Fitting an antibody to a helical face of a Bradyrhizobium phage protein

A helical surface that mixes nonpolar and charged side chains poses a chemical problem: a binder gains by shielding the former from water, but pays for burying the latter without partners. Here an antibody Fv was edited against such a surface on a phage protein from Bradyrhizobium. All structures and binding effects were predicted by computation, and none was measured.

Target sequence: MPFSVRGYYADRPQMVTKETARRAFAKAVEWHVVERFTDVTVSDGKKSYSIDEFSLAMAHQEIANTVEAAAELGPKGEGEMKFNSTTRAT

Starting antibody: VH: EVQLVESGGGLVKPGGSLKLSCAASGFIITFYEMSWVRQSPEKRLEWVATIIAILGRTYYPDSVKGRFTISRDNAKNTLYLQMSSLRSDDTAIYYCTRIVLSRISMDYWGQGTILTVSS VL: DIVVTQSPKFMSTSAGDRVSITCKARQDINNNLNWYQQKPGQSPKLLIYRASNRHTGVPDRFTGSGSGTDFTLTISSVQSEDVADYFCQQYKKYPWTFGAGTKLELK

Computed backbone of the complex, before any changes:
């Protein structure tokens, strides 16, 4: 479901749609912080979020994704699984 | 608990280079706007770099543009400031800051790391 | 660049006094002004955002006011823990700029 980003520039309403939450958030941040639009919101079709609310919702989703990925280390892990900080370009 | 911990400061000769790091905890750095602010020996505060959330577009004042590069490593949750062509007037305490998006204000500051540029 | 000018540079006062610090922008910045407090030996901390809103945990003796070009930070009854440097900062446009600071001391 596409996301709607709404805001006002020079008191004129603007709206764009984005296919993903990340792209919608990126546009909302650009409008609010860089372009200085007012009343910037993101909608998923059911709820309208402030930029801070949407940021928090995305952060919670990212944490949930990380927890799911860590579950791969279950009982068959190598005993003392350690995070390797020498990661090369991915 | 939100924390920002800067490191990498030191003594450098004019013309030299140095990379500062800021380890972030208690939040995901990708979803916040992050900045570096420096404080001179005379206690003057100067904004020196910003990287915006998600897109990662960067902004600099003319005083450091072309010499400083802000970047981040999302996997390590760490912000960086790469500095080159250093001058004596770059001597300062360098703070890492987090920006509250709706308020466009720096709600958390690290303890700072000291850069001294001297012959 | 939008220059912001603070006054006074130094202030010596007695505990319980009311003090005011002014910040003047060279051009209209609407309400795009923050105030920061820096206690001796510490990093700056956010005090007031958007000209007049107290950050979480800031005592109500701190009041920000003004808009456009003239802004004021008022401390209604100075406490010993208020000894600090105070900085205003505009964010209307890049580059973001800070005032030169005001040092508050107790007699």
């Amino acid at each position: 479901m596409p996301f709607s980003v709404r805001g006002y520039y020079a008191d004129r309403p603007q709206m764009v749609t984005k296919e993903t939450a990340r792209r919608a958030f990126a546009k909302a941040v650009e409008w609010h912080v860089v372009e200085r639009f007012t009343d910037v919101t993101v909608s998923d079709g059911k709820k309208s979020y402030s930029i801070d609310e949407f940021s928090l919702a995305m952060a919670h989703q990212e944490i949930a994704n990380t927890v799911e990925a860590a579950a791969e280390l279950g009982p068959k892990g190598e005993g003392e699984m350690k995070f390797n900080s020498t990661t090369r370009a991915t | 608990e939100v924390q920002l911990v800067e490191s990498g400061g030191g003594l450098v000769k004019p013309g030299g280079s140095l990379k500062l790091s800021c380890a972030a905890s208690g939040f995901i750095i990708t979803f916040y706007e992050m900045s570096w602010v420096r404080q001179s020996p005379e206690k003057r505060l100067e904004w020196v770099a910003t990287i915006i959330a998600i897109l990662g577009r960067t902004y600099y004042p003319d005083s450091v543009k072309g010499r400083f590069t802000i970047s981040r490593d999302n996997a390590k949750n760490t912000l960086y400031l790469q500095m080159s062509s250093l001058r004596s007037d770059d001597t300062a305490i360098y703070y890492c800051t987090r920006i509250v998006l709706s308020r466009i204000s720096m709600d958390y500051w690290g303890q700072g790391t000291i850069l001294t540029v001297s012959s | 660049d939008i220059v912001v000018t603070q006054s006074p540079k130094f202030m010596s006062t007695s505990a319980g006094d009311r003090v005011s610090i002014t910040c003047k922008a060279r051009q209209d910045i609407n309400n795009n002004l923050n105030w920061y407090q820096q206690k001796p030996g510490q990093s700056p901390k956010l005090l007031i955002y958007r000209a007049s809103n107290r950050h979480t945990g800031v005592p109500d003796r701190f009041t920000g006011s003004g808009s456009g070009t003239d802004f004021t930070l008022t401390i209604s009854s100075v406490q010993s823990e208020d000894v600090a440097d105070y900085f205003c900062q505009q964010y209307k446009k890049y580059p973001w700029t800070f005032g030169a600071g005001t040092k508050l001391e107790l007699k």

Residues are numbered sequentially along each chain, not by an antibody numbering scheme. Each trial was made on the parent, the best design up to that point.

Trial 1. With heavy-chain I52V/R57K/L101Q and light-chain Y91Q in place, predicted binding was weaker than for the parent. The edits shortened one aliphatic side chain, exchanged one cation for another and put polar amides at two loop positions. Neither design settled reliably on the target, so contacts could not explain the loss. The starting antibody remained the parent.

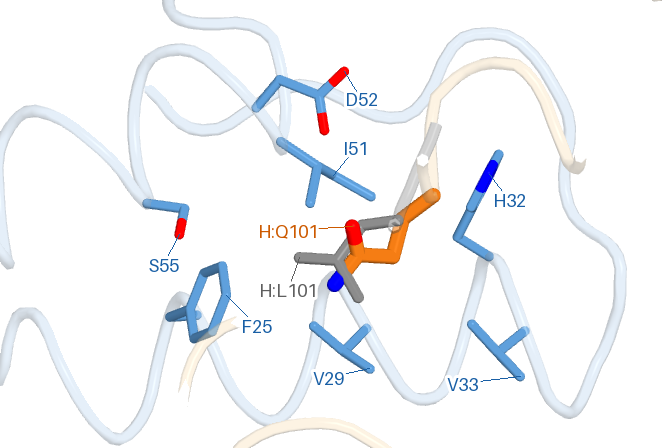
Heavy-chain L101Q near target Phe25, Val29, His32 and Asp52, with the old side chain gray, the new one orange and target residues blue. These views use one predicted model apiece and draw its polar contacts as dashes; the description keeps to bonds found in a majority of the models.

Trial 2. When heavy-chain E33M was introduced, the computed verdict was a large improvement. The antibody now took up a defined position, with this CDR-H1 methionine against target Val33. A carboxylate is costly to strip of water beside a nonpolar group, whereas methionine is flexible and hydrophobic, which probably explained the gain. This variant became the parent.

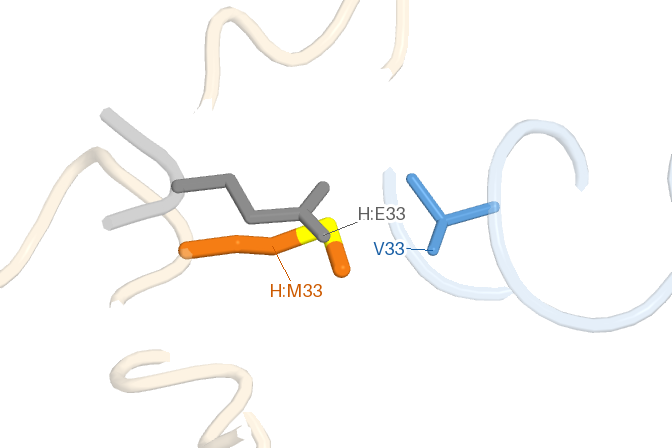
Heavy-chain E33M beside target Val33.

Trial 3. Following heavy-chain G26F/F27Y/L55F/I104T, the target was predicted to be bound far worse than by the parent. Positions 26 and 27 stayed off the target. In CDR-H2, Phe55 kept the leucine's contacts with target Ala26 and Glu30 and added Val29, but heavy-chain Ile54 lost its hold on that valine. Thr104 gave up the isoleucine's glancing contacts, and light-chain Tyr91 lost a backbone hydrogen bond to target Arg36. The ring may have displaced its neighbor, although no single edit could be blamed. The variant was dropped.

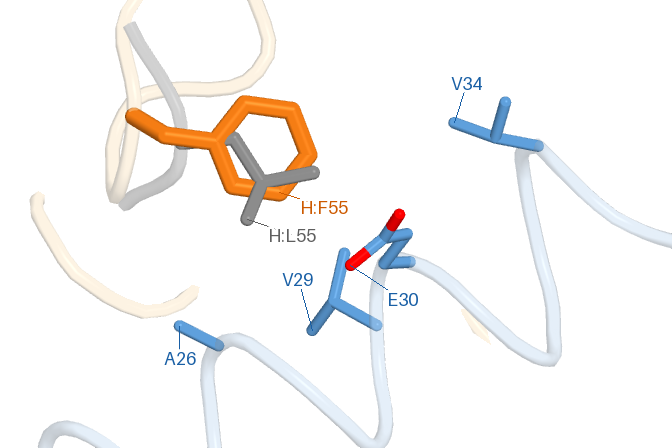
Heavy-chain L55F with target Ala26, Val29, Glu30 and Val34.

Trial 4. For heavy-chain R103T with light-chain N31K/N32D, binding was expected to hold. In CDR-L1, Asp32 formed a salt bridge with target Arg36, which the asparagine had only grazed, while the other edited residues stayed clear of the target. Light-chain Tyr91 lost its hydrogen bond to the same arginine, so one interaction may simply have replaced another. The parent was kept.

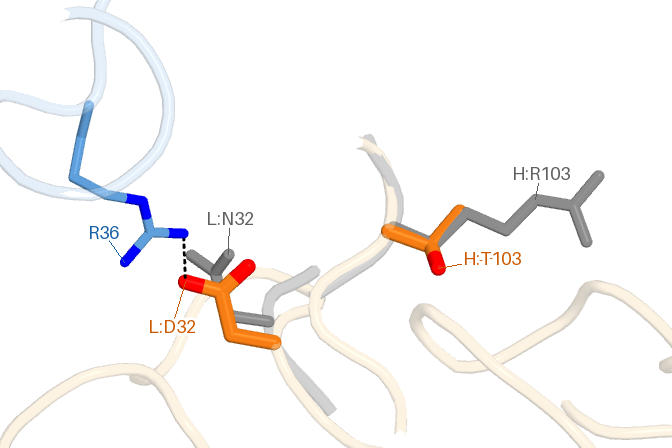
Light-chain N32D and heavy-chain R103T, shown with target Arg36.

Trial 5. Versus the parent, the heavy-chain L101G variant was predicted to be a much weaker binder. This CDR-H3 leucine had rested on target Phe25, Val29 and Ile51, with a backbone hydrogen bond to His32. With glycine, the complex had no dependable arrangement. Removing the side chain presumably uncovered the hydrophobic patch and loosened the loop. Leu101 was retained.

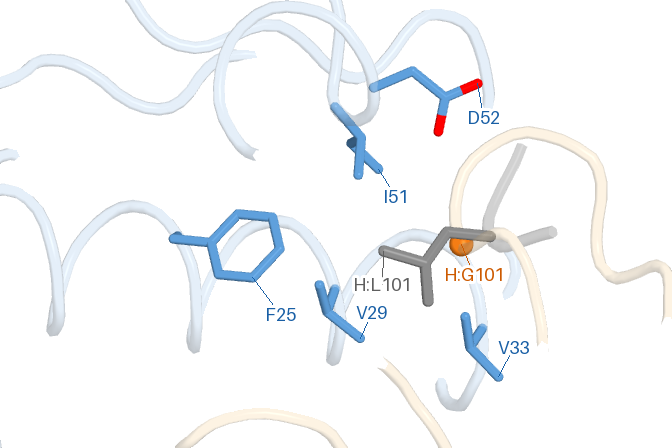
Heavy-chain L101G among target Phe25, Val29, Val33, Ile51 and Asp52.

Trial 6. Predicted binding with heavy-chain F31L/I54F and light-chain N32T worsened sharply. Heavy-chain Phe31 had covered target Phe25, Met58, Ala59 and Glu62 and made a backbone hydrogen bond to Ser55, while Ile54 lay along Arg22, Phe25, Ala26 and Val29. The antibody shifted: Phe54 took over the old Phe31 site, and Leu31 moved to target Leu56. Light-chain Thr32, like the asparagine, only brushed Arg36. The site appeared to attract an aromatic ring, even at the expense of contacts elsewhere. The variant was discarded.

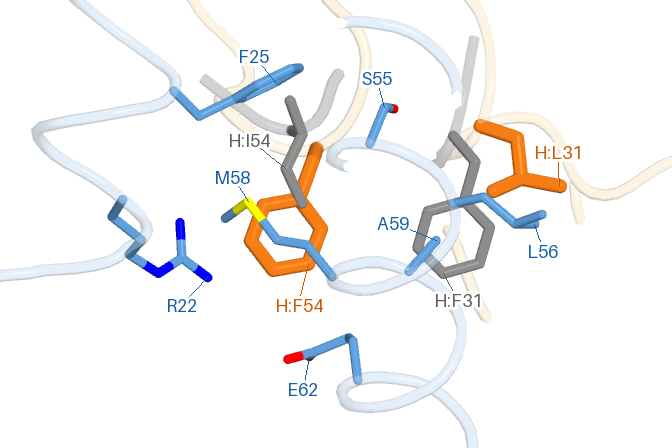
Heavy-chain I54F/F31L with target Phe25, Leu56, Met58, Ala59 and Glu62, the old binder laid onto the new pose.

Trial 7. With heavy-chain I28L in place, modelled binding was about the same as for the parent. Both isomers lay against target Ala59 and Glu62, suggesting that this CDR-H1 position was indifferent to where the side chain branched. The edit was not carried forward.

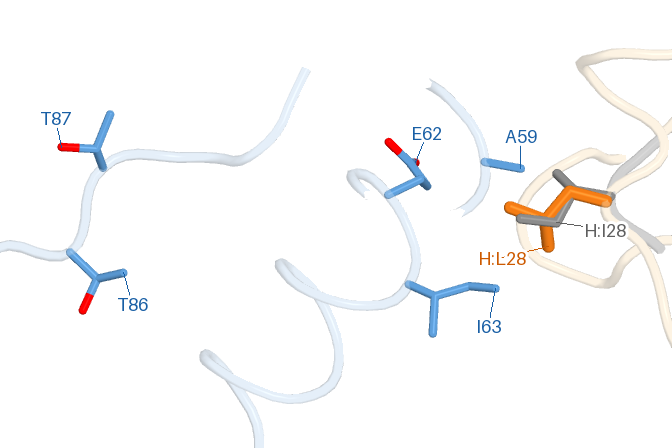
Heavy-chain I28L near target Ala59, Glu62 and Ile63.

Trial 8. When heavy-chain T30P/V100R and light-chain K92T were introduced, the computed verdict was essentially no change. In CDR-H3, Arg100 turned the valine's slight contact with target Asp52 into a salt bridge. Pro30 lost the threonine's faint contact with target Arg22, and light-chain position 92 still skimmed Arg36. The ion pair may have barely repaid its loss of hydration, or the other edits may have offset it. The parent stood.

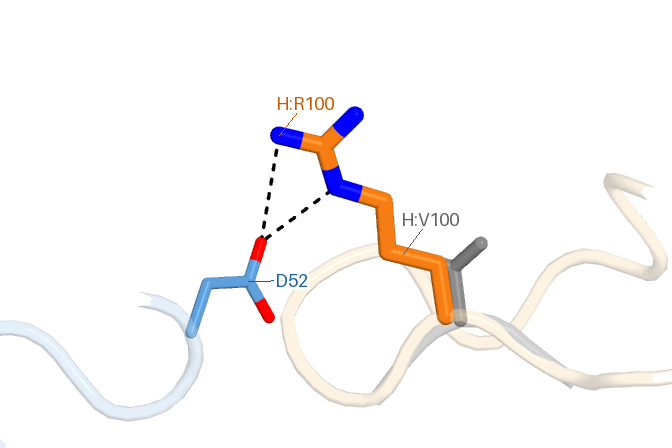
Heavy-chain V100R beside target Asp52.

Trial 9. Following heavy-chain I28L/I104T and light-chain Y91F, the target was predicted to be bound worse than by the parent. Leu28 kept its contacts and had been neutral alone, which pointed to the other edits. Thr104 withdrew from target His32, Val33 and Arg36, and in CDR-L3, Phe91 lacked the tyrosine's backbone hydrogen bond to Arg36. Both losses lay around that arginine, but their shares could not be separated. The edits were set aside.

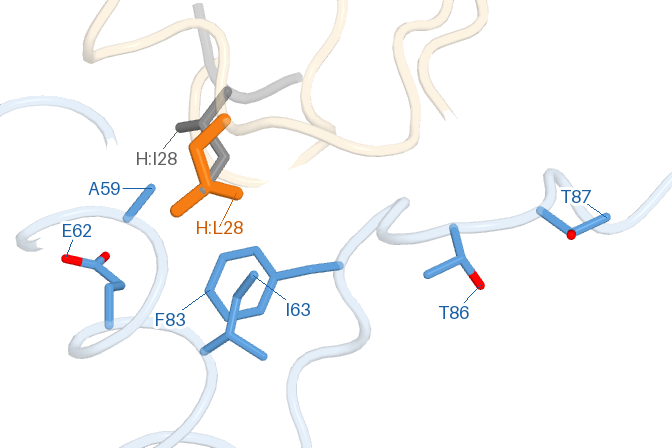
Heavy-chain I28L with target Ala59, Glu62, Ile63 and Thr86.

Trial 10. For heavy-chain Y32A/R103T with light-chain N32D, binding was expected to rise. Light-chain Asp32 again paired with target Arg36, heavy-chain Thr103 now grazed target His32, and heavy-chain Phe31 extended its contacts to target Arg22. Heavy-chain position 32 made no lasting contact as either residue. Since R103T and N32D had also appeared in the neutral trial 4, the difference probably lay in an indirect effect of Y32A or in the absence of light-chain N31K. This variant became the parent.

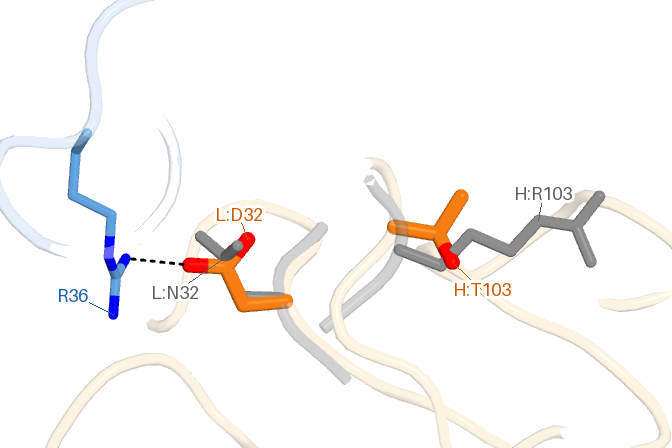
Light-chain N32D and heavy-chain R103T with target Arg36.

Trial 11. Versus the new parent, the heavy-chain G56D variant was predicted to be an equally good binder. Neither residue engaged the target from this CDR-H2 position, so the added charge presumably stayed in water. Gly56 was kept.

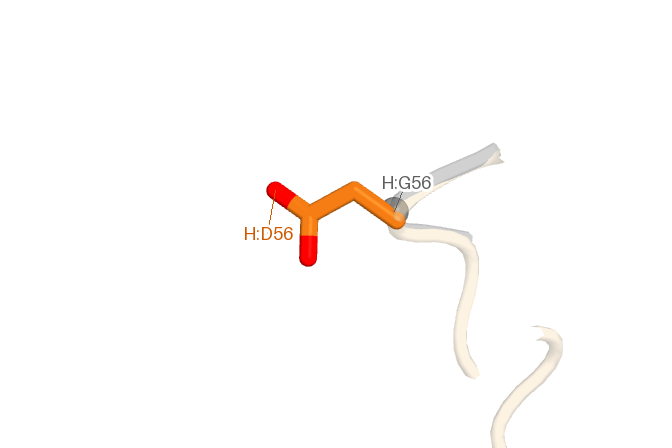
Heavy-chain G56D, with no target residue close enough to be drawn.

Trial 12. Predicted binding with heavy-chain T30E held. Where the threonine had only brushed target Arg22, the glutamate formed salt bridges with Arg22 and Arg88. It also lay near the like charge of target Glu62, and heavy-chain Phe31 lost contact with Arg22. Gains and costs apparently cancelled, and the parent was unchanged.

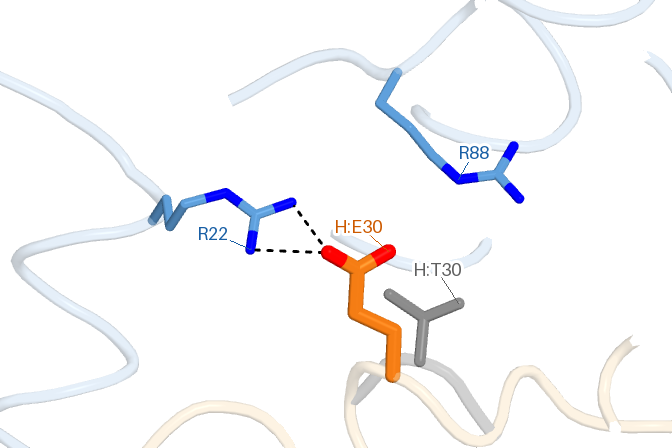
Heavy-chain T30E with target Arg22 and Arg88.

Trial 13. With heavy-chain I28A/R57S/S102A and light-chain K93T in place, modelled binding was far weaker than for the parent. Ala28 could not reach target Ala59, Glu62 or Ile63, and Ser57 gave up the arginine's salt bridge to target Glu30. Ala102 kept a backbone hydrogen bond to target His32 but lost the serine's bonds to Asp52. Heavy-chain Ile104 also left target Val33, while light-chain position 93 remained outside the interface. The losses probably added up, and the variant was dropped.

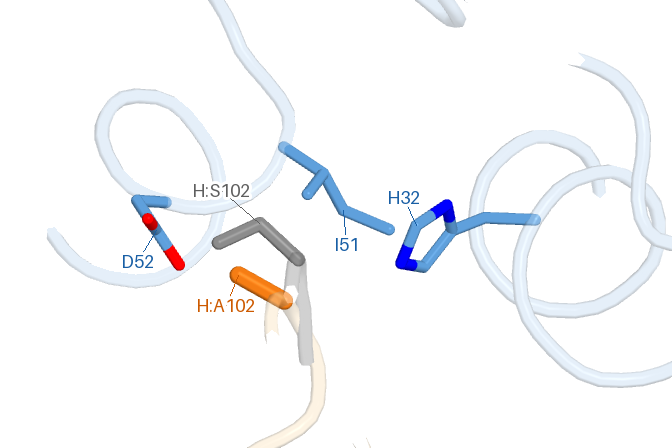
Heavy-chain S102A near target His32, Ile51 and Asp52.

Trial 14. When heavy-chain I28P/M106T and light-chain D32N were introduced, the computed verdict was severe impairment. Pro28 touched only target Ala59, and the return to light-chain Asn32 removed the salt bridge with target Arg36. Heavy-chain Ile104 again lost target Val33. Position 106 had no direct contact, although it might have supported CDR-H3. Lost packing and lost charge pairing were both plausible causes. The parent was retained.

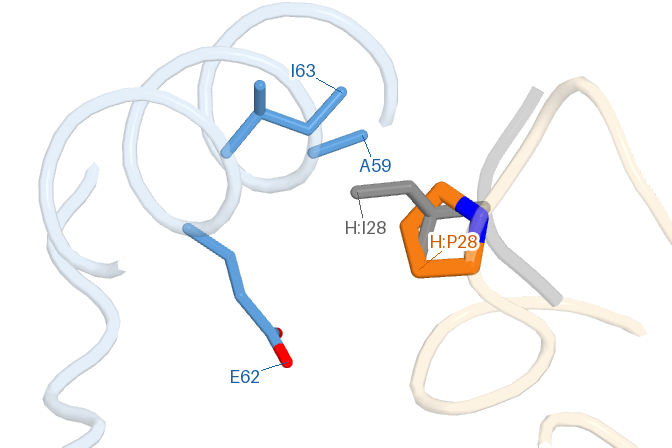
Heavy-chain I28P with target Ala59, Glu62 and Ile63.

Trial 15. Following heavy-chain L55F alone, the target was predicted to be bound worse than by the parent. The ring met the same target residues as the leucine, Ala26, Val29 and Glu30, but the salt bridge from heavy-chain Arg57 to Glu30 disappeared. As in trial 3, extra bulk here seemed to disturb a neighbor. Leu55 stayed.

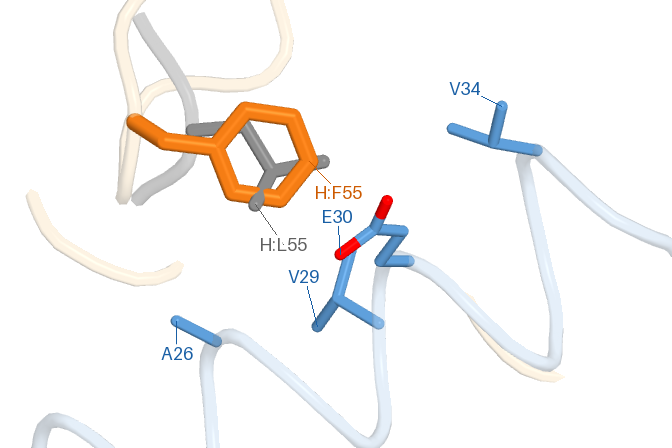
Heavy-chain L55F against target Ala26, Val29, Glu30 and Val34.

Trial 16. For heavy-chain F31K/V100G/L101M with light-chain Y91E, binding was expected to fall steeply. The variant could not be placed reliably on the target. Phe31 and Leu101 had both covered target Phe25, whereas Val100 and light-chain Tyr91 had made only marginal contacts. Putting a charge in the aromatic site while reshaping CDR-H3 was a likely cause, though no edit was isolated. None was kept.

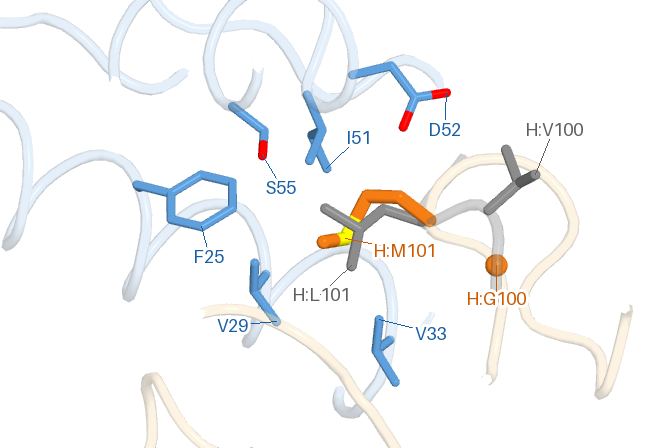
Heavy-chain L101M/V100G near target Phe25, Val29, Ile51 and Asp52.

Trial 17. Versus the parent, the variant with heavy-chain M33G/I99D/L101G and light-chain K92Y was predicted to be a far weaker binder. Again no defined complex emerged. The glycines removed the side chains covering target Val33 and the Phe25, Val29 and Ile51 patch. L101G alone had been similarly damaging in trial 5, so little could be learned about the other edits. The variant was discarded.

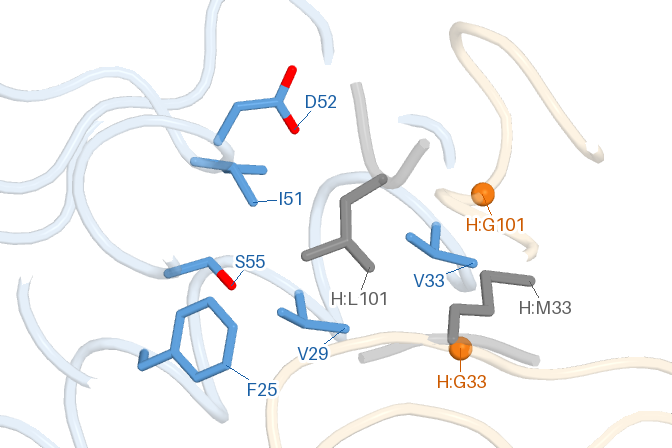
Heavy-chain L101G/M33G with target Phe25, Val29, Val33 and Ile51, the variant laid onto the earlier design's pose.

Trial 18. Predicted binding with heavy-chain I28L/T30E/V100K/S102G improved. Leu28 kept target Ala59 and Glu62 but not Ile63, and Glu30 paired with target Arg22, still close to Glu62. Lys100 lay against target Asp52 and formed a salt bridge with it. Gly102 lacked the serine hydroxyl but kept backbone hydrogen bonds to target His32 and Asp52, and heavy-chain Leu101 gained one to Asp52. These gains evidently outweighed the loss of heavy-chain Phe31 contact with Arg22 and Ile104 contact with Val33. I28L and T30E had each been neutral alone, so the rearrangement around Asp52 was the likeliest, though unproven, source of improvement. All four edits were carried forward.

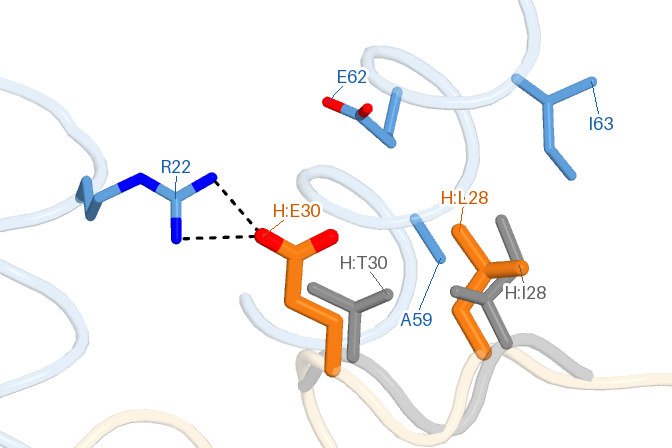
Heavy-chain I28L/T30E with target Arg22, Ala59, Glu62 and Ile63.

The trial 18 variant was the best design overall, with a confidently modelled interface and far better predicted binding than the start. It carried heavy-chain I28L/T30E/Y32A/E33M/V100K/S102G/R103T and light-chain N32D.

Final antibody: VH: EVQLVESGGGLVKPGGSLKLSCAASGFLIEFAMMSWVRQSPEKRLEWVATIIAILGRTYYPDSVKGRFTISRDNAKNTLYLQMSSLRSDDTAIYYCTRIKLGTISMDYWGQGTILTVSS VL: DIVVTQSPKFMSTSAGDRVSITCKARQDINNDLNWYQQKPGQSPKLLIYRASNRHTGVPDRFTGSGSGTDFTLTISSVQSEDVADYFCQQYKKYPWTFGAGTKLELK

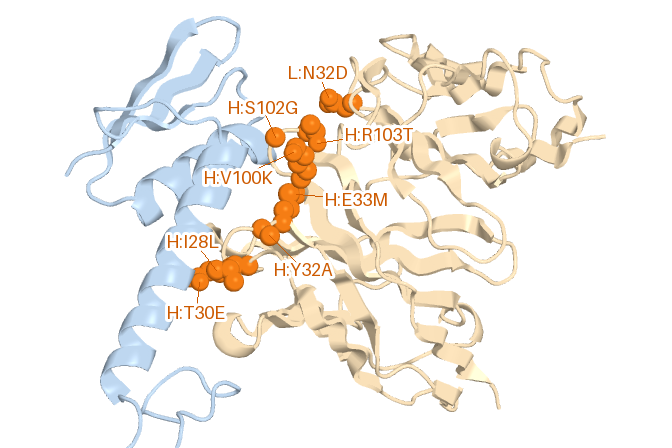
The whole final complex, with the target pale blue, the binder pale orange and side chains that differ from the start as orange spheres.

For this target, the predictions favored a hydrophobic center supplied by the heavy chain: Leu101 on target Phe25, Val29 and Ile51; Met33 on target Val33; and aromatic Phe31 on target Phe25, Met58 and Ala59. Heavy-chain Ile54 and Leu55 extended it over target Ala26 and Val29, and either isoleucine or leucine suited heavy-chain position 28.

Around that center, they favored complementary charges: heavy-chain Lys100 and the adjoining backbone at target Asp52, heavy-chain Arg57 at target Glu30, and light-chain Asp32 at target Arg36. Adding a salt bridge did not by itself ensure a predicted gain, as heavy-chain Glu30 showed beside target Glu62.

The clearest things to avoid were glutamate at heavy-chain position 33, glycine at 101 and phenylalanine at 55. On the less direct evidence of combined edits, the predictions also disfavored replacing heavy-chain Phe31, enlarging Ile54, shortening residue 28 and putting threonine at 104.